# Antibody Fv variants against conjugal transfer protein TraD

Target sequence, from TraD: MTQGHKREIHEKTILGGLIVKAGLKNADRAFLLGALIQASQIPVGTVEHDRLSALGTQAFRAEARARIKP

Starting Fv, with heavy (HC) and light (LC) chains each numbered sequentially: VH: EVQLVESGGGLVQPGRSLRLSCTASGFTFSNYIMSWVRQAPGKGLEWVAEIQSGANPEHTEYAESVKGRFTISRDDSKSIVYLQMNSLRTEDTALYYCTRDKIKLIGDTDEAAEYFDVWGKGTTVTVSS VL: DIQMTQSPSSVSASVGDRVTITCRASQSIDSALNWYQQKPGKAPKLLIYAASTLQSGVPSRFSGSGSGTDFTLTISSLQPEDFASYFCQQYYSHGFTFGGGTKVEME

In silico complex, binder last:
Amino acid sequence: MTQGHKREIHEKTILGGLIVKAGLKNADRAFLLGALIQASQIPVGTVEHDRLSALGTQAFRAEARARIKP
Amino acid sequence: EVQLVESGGGLVQPGRSLRLSCTASGFTFSNYIMSWVRQAPGKGLEWVAEIQSGANPEHTEYAESVKGRFTISRDDSKSIVYLQMNSLRTEDTALYYCTRDKIKLIGDTDEAAEYFDVWGKGTTVTVSS
Amino acid sequence: DIQMTQSPSSVSASVGDRVTITCRASQSIDSALNWYQQKPGKAPKLLIYAASTLQSGVPSRFSGSGSGTDFTLTISSLQPEDFASYFCQQYYSHGFTFGGGTKVEME
Repeated sequence: MTQGHKREIHEKTILGGLIVKAGLKNADRAFLLGALIQASQIPVGTVEHDRLSALGTQAFRAEARARIKP
Repeated sequence: EVQLVESGGGLVQPGRSLRLSCTASGFTFSNYIMSWVRQAPGKGLEWVAEIQSGANPEHTEYAESVKGRFTISRDDSKSIVYLQMNSLRTEDTALYYCTRDKIKLIGDTDEAAEYFDVWGKGTTVTVSS
Repeated sequence: DIQMTQSPSSVSASVGDRVTITCRASQSIDSALNWYQQKPGKAPKLLIYAASTLQSGVPSRFSGSGSGTDFTLTISSLQPEDFASYFCQQYYSHGFTFGGGTKVEME
């Protein structure tokens, strides 16, 4: 397996992990793609883009703290 | 430009109360976790309290040294975070910084770093007999 | 609470010197450690997060290393603007404990 192939698998695994974290593991694939297309149409720097980014980063924070709590 | 401006510090006797305010500008305040960090004269830094943002504005955390005495709150319509300090003690004497929490994903991992990316100049609280 | 023990408490150095500051956690914190710089009369400024990742705009002479319990901040060639206090801070669990600080001062 080449280094380029290993890197591609890793990147897809990370992106797929976002679907699972969002609770959409079992979502209809057409619905999922449609939601992602809508998200892609929100320009960087807008209030809505900032709101969604804050939502996502705070979800990562919450998950990280749940994993490492004593 | 992103700014945090603290106010409400002063000289008080032990057992009294003070309320600190921090006015934020230059960013979407309601999206951010906000904290208070204090520094006693000639000493190091101590995190005091945090208040979450967005759908969880009532979720707060406190340092053990202030739990039960201090209350952090926020008013997103005015972009202000407050610290209500009751039953003040001499060990509460410090410069109190308002801070903005930053959460950043580490590389291509699921791990998130957290740090204070914006600080005010602080407001001084002196508690003495 | 996770205790952060920082050493030395002060170091005298000259421009051009290599300066090393250490921080030890009372338990493993993986790589959940930040380094801040604080100049007199100013608020702290983030230098490094996640033990070794340089914040944008921070000069490359600053570097961080370590994981688990033992962490190091290194200034490879001290510049006049680097005379300041330096603090480590854990973000592994709530509480955000800071080290006691290291003052880097001109010899």

All structures and binding changes described here were computed predictions rather than laboratory measurements.

## Step 1: HC D110E

HC D110, in CDR-H3, lay against target K21 and F60, forming a salt bridge with K21 close to the like-charged target E63. Replacing it with glutamate was predicted to diminish binding, so the starting Fv remained the template, the best design so far. The variant had no reliable binding pose. Since the charge was preserved, the extra length was the likely problem.

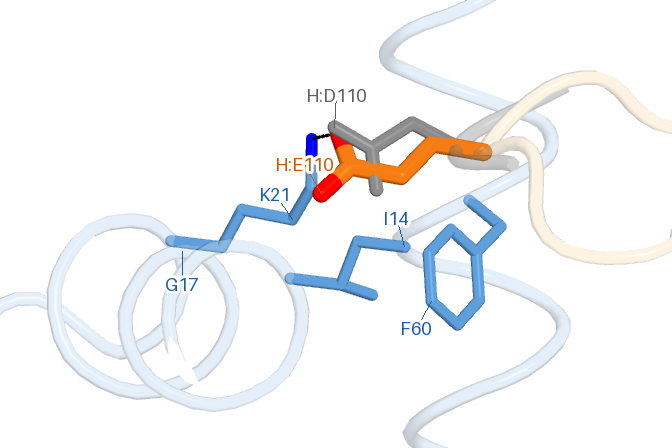
HC D110E near target K21 and F60, with the old side chain gray, the new one orange and target residues blue. Dashes in these pictures mark polar contacts in a single prediction; the text counts only contacts that most of the models share.

## Step 2: HC D110Y and E111D

This step put tyrosine in place of HC D110, the partner of target K21, and shortened HC E111, which grazed target R67. Predicted affinity decreased, and neither replacement was kept. The binding geometry was uncertain. Losing the salt bridge may have contributed, but the two effects could not be separated.

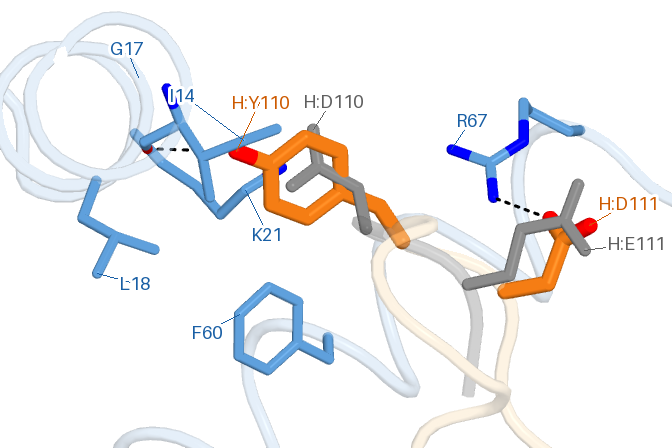
HC D110Y and E111D with target K21, F60 and R67.

## Step 3: HC D108E and A112V

Two CDR-H3 residues with marginal contacts were enlarged: HC D108, beside target H10 and I14, and HC A112, beside target F60. The modelled interaction got much stronger, and this variant became the template. HC E108 now rested on target I14, while HC V112 sat against target F60 and R61. Closer packing was a plausible cause, though this step alone could not show which replacement mattered.

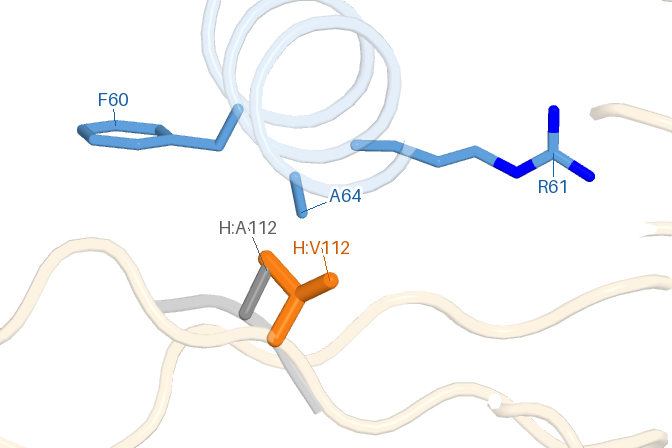
HC A112V with target F60, R61 and A64.

## Step 4: HC E108D

HC E108, in contact with target I14, was returned to aspartate. Predicted affinity was about the same, and the template kept E108. The shorter side chain also reached I14. This pointed to HC V112 as the source of the gain in step 3.

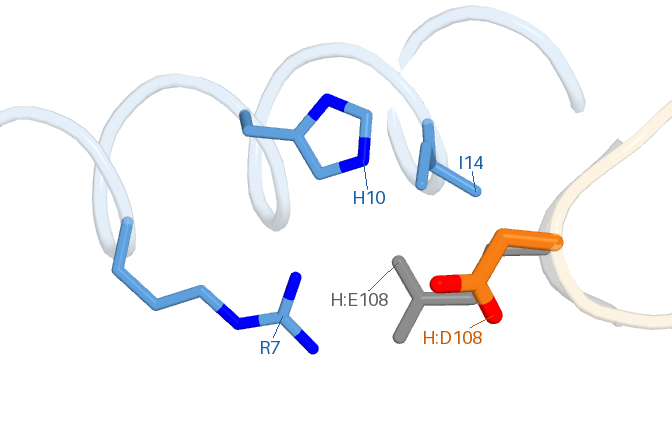
HC E108D with target R7, H10 and I14.

## Step 5: HC D101L

Leucine replaced HC D101, a CDR-H3 residue that formed a salt bridge with target R61. The replacement was predicted to boost binding and entered the template. HC L101 only brushed R61, so its contacts did not explain the gain. With HC E50 and E114 already paired with that arginine, a third carboxylate may have cost more to bury than it returned.

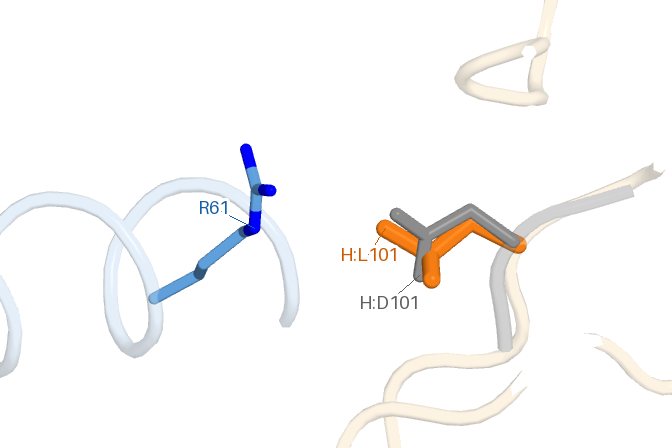
HC D101L with target R61.

## Step 6: HC V112A

HC V112, nestled against target F60 and R61, was cut back to alanine. Predicted affinity was lower, so valine stayed. Alanine made no consistent contact with the target, supporting the idea that valine's branched, nonpolar side chain filled useful space.

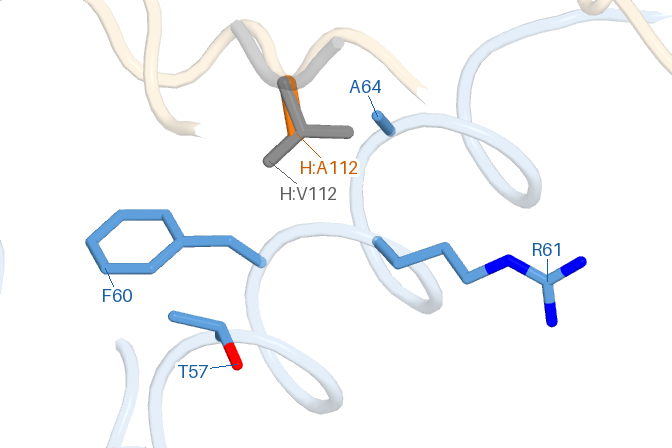
HC V112A with target T57, F60, R61 and A64.

## Step 7: HC S53R and L105D

HC S53 in CDR-H2 had hydrogen-bonded to target Q58, and HC L105 in CDR-H3 had leaned on target F60. With both replaced by charged residues, the modelled interaction got far weaker, and the template was retained. The variant could not be placed with confidence. Arginine may have crowded a site suited to serine, aspartate may have been a poor partner for an aromatic ring, or both.

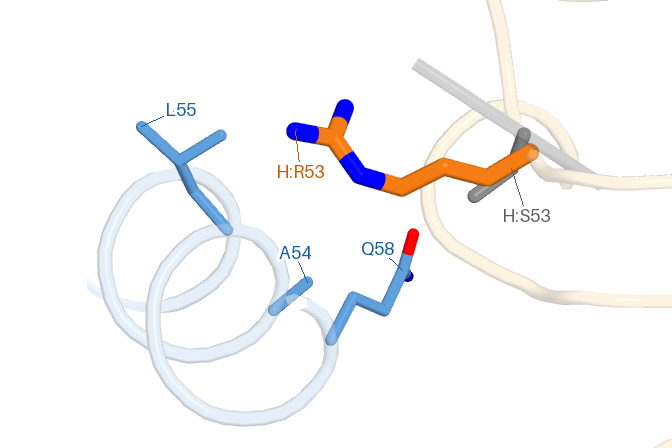
HC S53R, overlaid on the template's pose, with target A54, L55 and Q58.

## Step 8: LC S93R

LC S93, in CDR-L3, lightly touched target R65 and I68. Arginine there left predicted affinity essentially unchanged and was not adopted. It hydrogen-bonded to the backbone of target K69 and lay against target P70. The cost of ordering a long, flexible side chain may have offset those contacts.

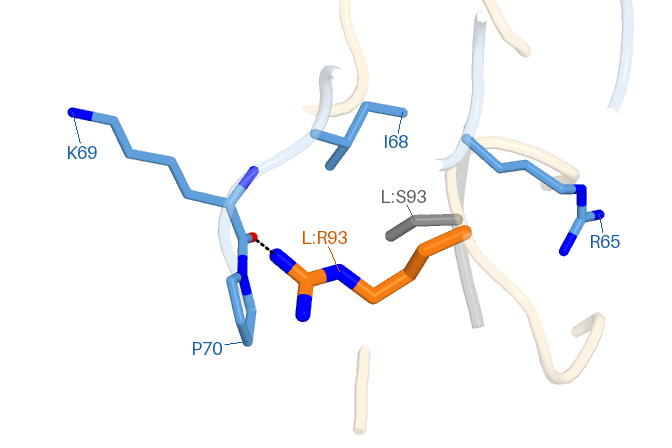
LC S93R with target R65, I68, K69 and P70.

## Step 9: HC E108G

In the current template, HC E108 sat near another negative charge, target E11. Removing its side chain made little difference to the modelled interaction, and E108 stayed. Glycine had no lasting target contact, which suggested that glutamate had offered little net benefit.

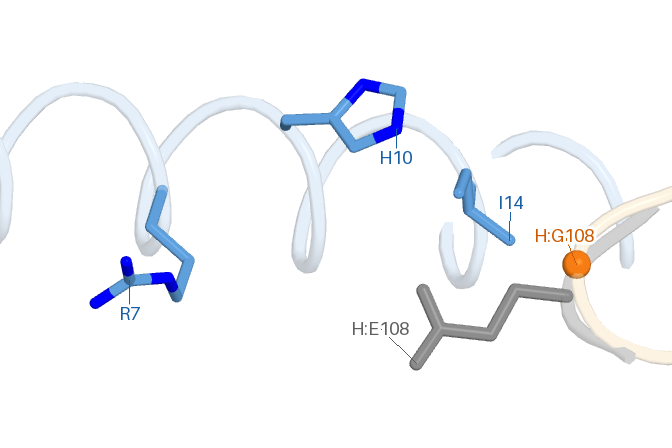
HC E108G with target R7, H10 and I14.

## Step 10: HC E108W

The same HC glutamate beside target E11 was next replaced with tryptophan. Predicted affinity increased, making this the new template. HC W108 packed against target E11, I14 and L15, with a hydrogen bond to E11 and a backbone hydrogen bond to target H10. HC D110 also gained a backbone hydrogen bond to target R67 and lost its packing against target F60. Because glycine had removed the charge without benefit, the gain probably came from the large ring covering this helical surface.

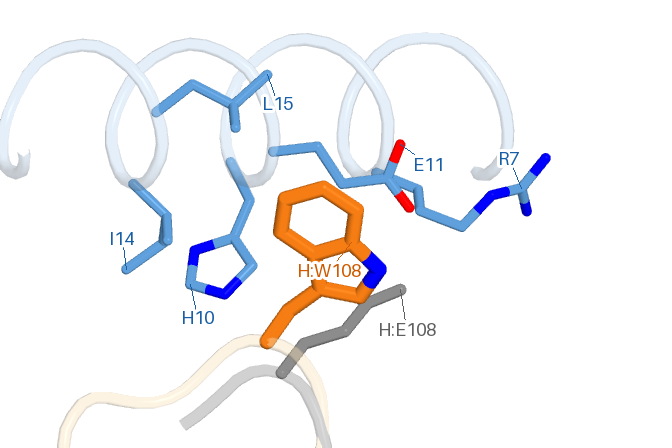
HC E108W with target H10, E11, I14 and L15.

## Step 11: HC V112N and E114Y

HC V112 had contacted target F60 and R61, while HC E114, also in CDR-H3, had lain along R61 and formed salt bridges with it and target R65. Together, the replacements were predicted to diminish binding sharply, and both were dropped. No dependable pose emerged. A polar amide in valine's packing site and a bulky ring beside the arginines were both possible causes.

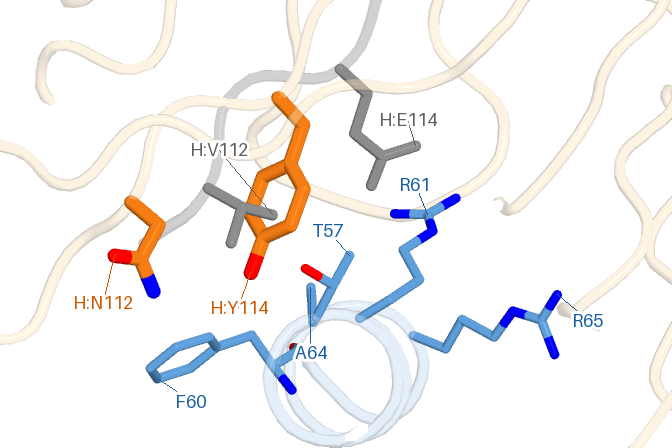
HC V112N and E114Y with target F60, R61 and R65.

## Step 12: HC E114Q

HC E114, paired with target R61 and R65, was replaced with its neutral amide counterpart. Predicted affinity held roughly steady, and the template kept glutamate. HC Q114 still lay against target R61 and hydrogen-bonded to it. Elsewhere, HC E61 picked up a salt bridge with target R65, HC L101 settled against target R61, and HC D110 lost its backbone bond to target R67. The charge at HC position 114 thus appeared dispensable when shape was preserved and other residues could compensate.

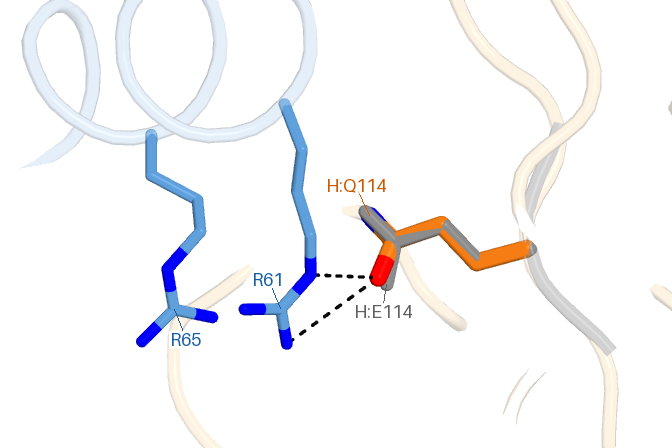
HC E114Q with target R61 and R65.

## Step 13: HC G54F

Phenylalanine replaced HC G54, a CDR-H2 residue with no stable target contact. The modelled interaction got stronger, and the replacement joined the template. HC F54 lay across target R51 and L55, and neighboring HC A55 gained contacts with target L55 and Q58. The ring probably helped by burying the leucine and the nonpolar stretch of the arginine.

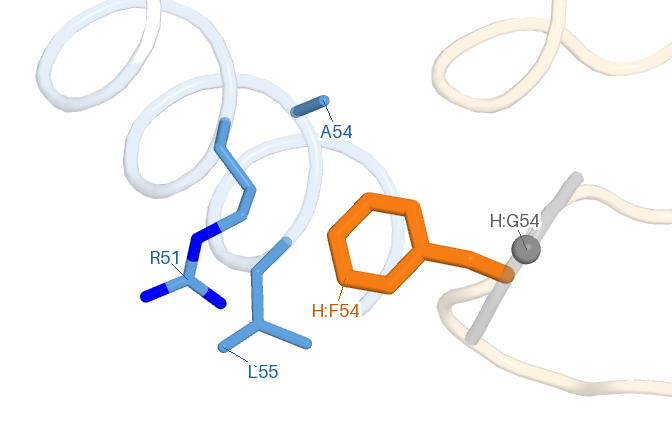
HC G54F with target R51, A54 and L55.

## Step 14: HC I103L and E111A

In CDR-H3, HC I103 had rested on target T57 and R61, and HC E111 by now formed a salt bridge with target R67. Replacing both gave similar predicted affinity, leaving the template as it was. HC L103 kept isoleucine's contacts and added target Q58, while HC A111 had no regular contact. HC D110 regained target F60, but the backbone bonds from HC W108 and D110 to the target were lost. Either both replacements were tolerated or their effects cancelled.

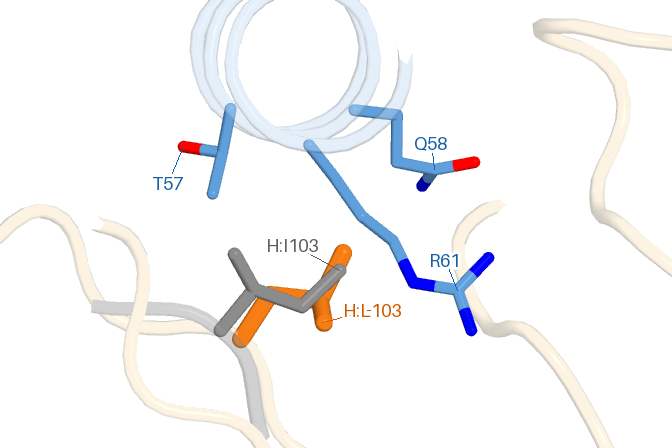
HC I103L with target T57, Q58 and R61.

## Step 15: LC S93I

LC S93, now lying against target I68, was replaced with isoleucine. The modelled interaction was about as strong as before, so serine stayed. Isoleucine met the same target residue. Taken with step 8, this suggested that the position depended little on its side chain.

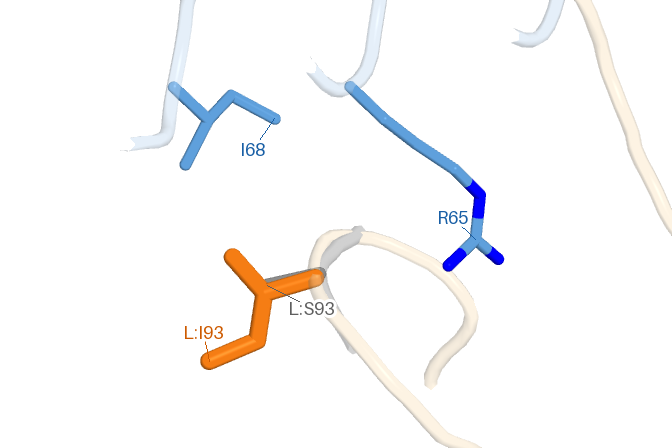
LC S93I with target R65 and I68.

## Step 16: HC N31Q and F54Y

HC N31, in CDR-H1, had touched target A54 and made a backbone hydrogen bond to target Q58, while HC F54 had covered target R51 and L55. Predicted affinity decreased with the two replacements, and they were not kept. HC Q31 retained the Q58 bond but shifted onto target D50 and R51, also hydrogen-bonding to the backbone of target V47. HC Y54 only grazed R51. HC I103 gained contact with Q58, and HC W108 lost its backbone bond to target H10. Reduced ring packing was a plausible cause, though neither replacement was tested alone.

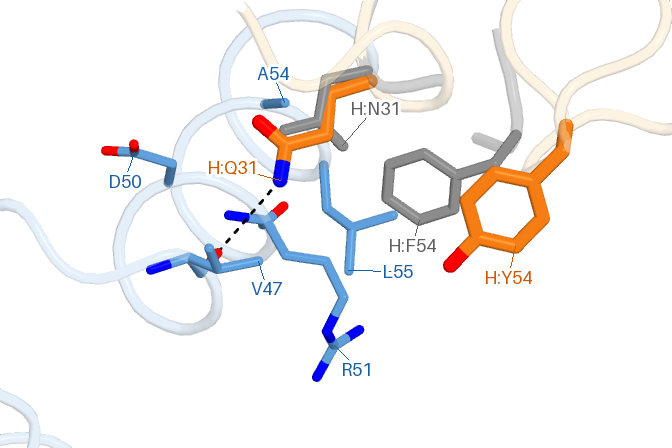
HC N31Q and F54Y with target V47, D50, R51, A54 and L55.

## The resulting design

The template from step 13 ranked highest in the series. It differed from the start by HC G54F, D101L, D108W and A112V, and had much higher predicted affinity and a confidently modelled interface.

Its sequence: VH: EVQLVESGGGLVQPGRSLRLSCTASGFTFSNYIMSWVRQAPGKGLEWVAEIQSFANPEHTEYAESVKGRFTISRDDSKSIVYLQMNSLRTEDTALYYCTRLKIKLIGWTDEVAEYFDVWGKGTTVTVSS VL: DIQMTQSPSSVSASVGDRVTITCRASQSIDSALNWYQQKPGKAPKLLIYAASTLQSGVPSRFSGSGSGTDFTLTISSLQPEDFASYFCQQYYSHGFTFGGGTKVEME

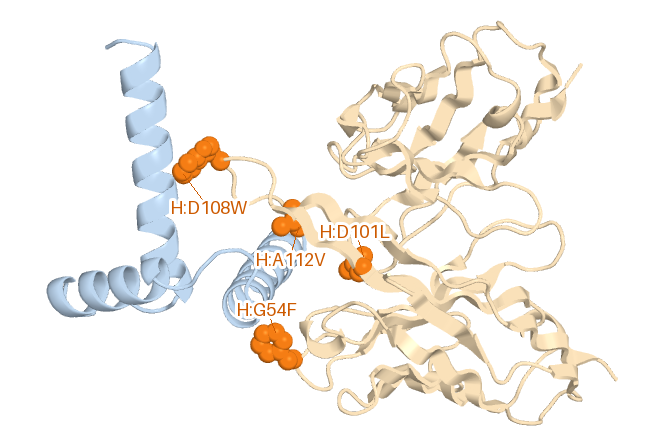
The whole final complex, with TraD pale blue, the Fv pale orange and side chains that differ from the start as orange spheres.

## What TraD wants from a binder

The predictions favored an interface centered on the target's helical stretch from T57 to R65. Target R61 was surrounded by acidic HC E50 and E114 and nonpolar HC I33, I103 and V112. Target F60 met HC L105 and V112, and target Q58 hydrogen-bonded with HC N31 and S53. Farther out, the short acidic HC D110 paired with target K21, and LC Y92 covered target I68.

The preferred replacements were hydrophobic: valine at HC 112, leucine at HC 101, tryptophan at HC 108 over target I14 and L15, and phenylalanine at HC 54 over target R51 and L55. LC 93 tolerated different side chains, and HC 114 accepted glutamine.

The predictions argued against lengthening HC D110, shrinking HC V112 or keeping a third acid beside target R61 at HC 101. They also disfavored four HC combinations, judged only as pairs: D110Y with E111D, N31Q with F54Y and, most strongly, S53R with L105D and V112N with E114Y.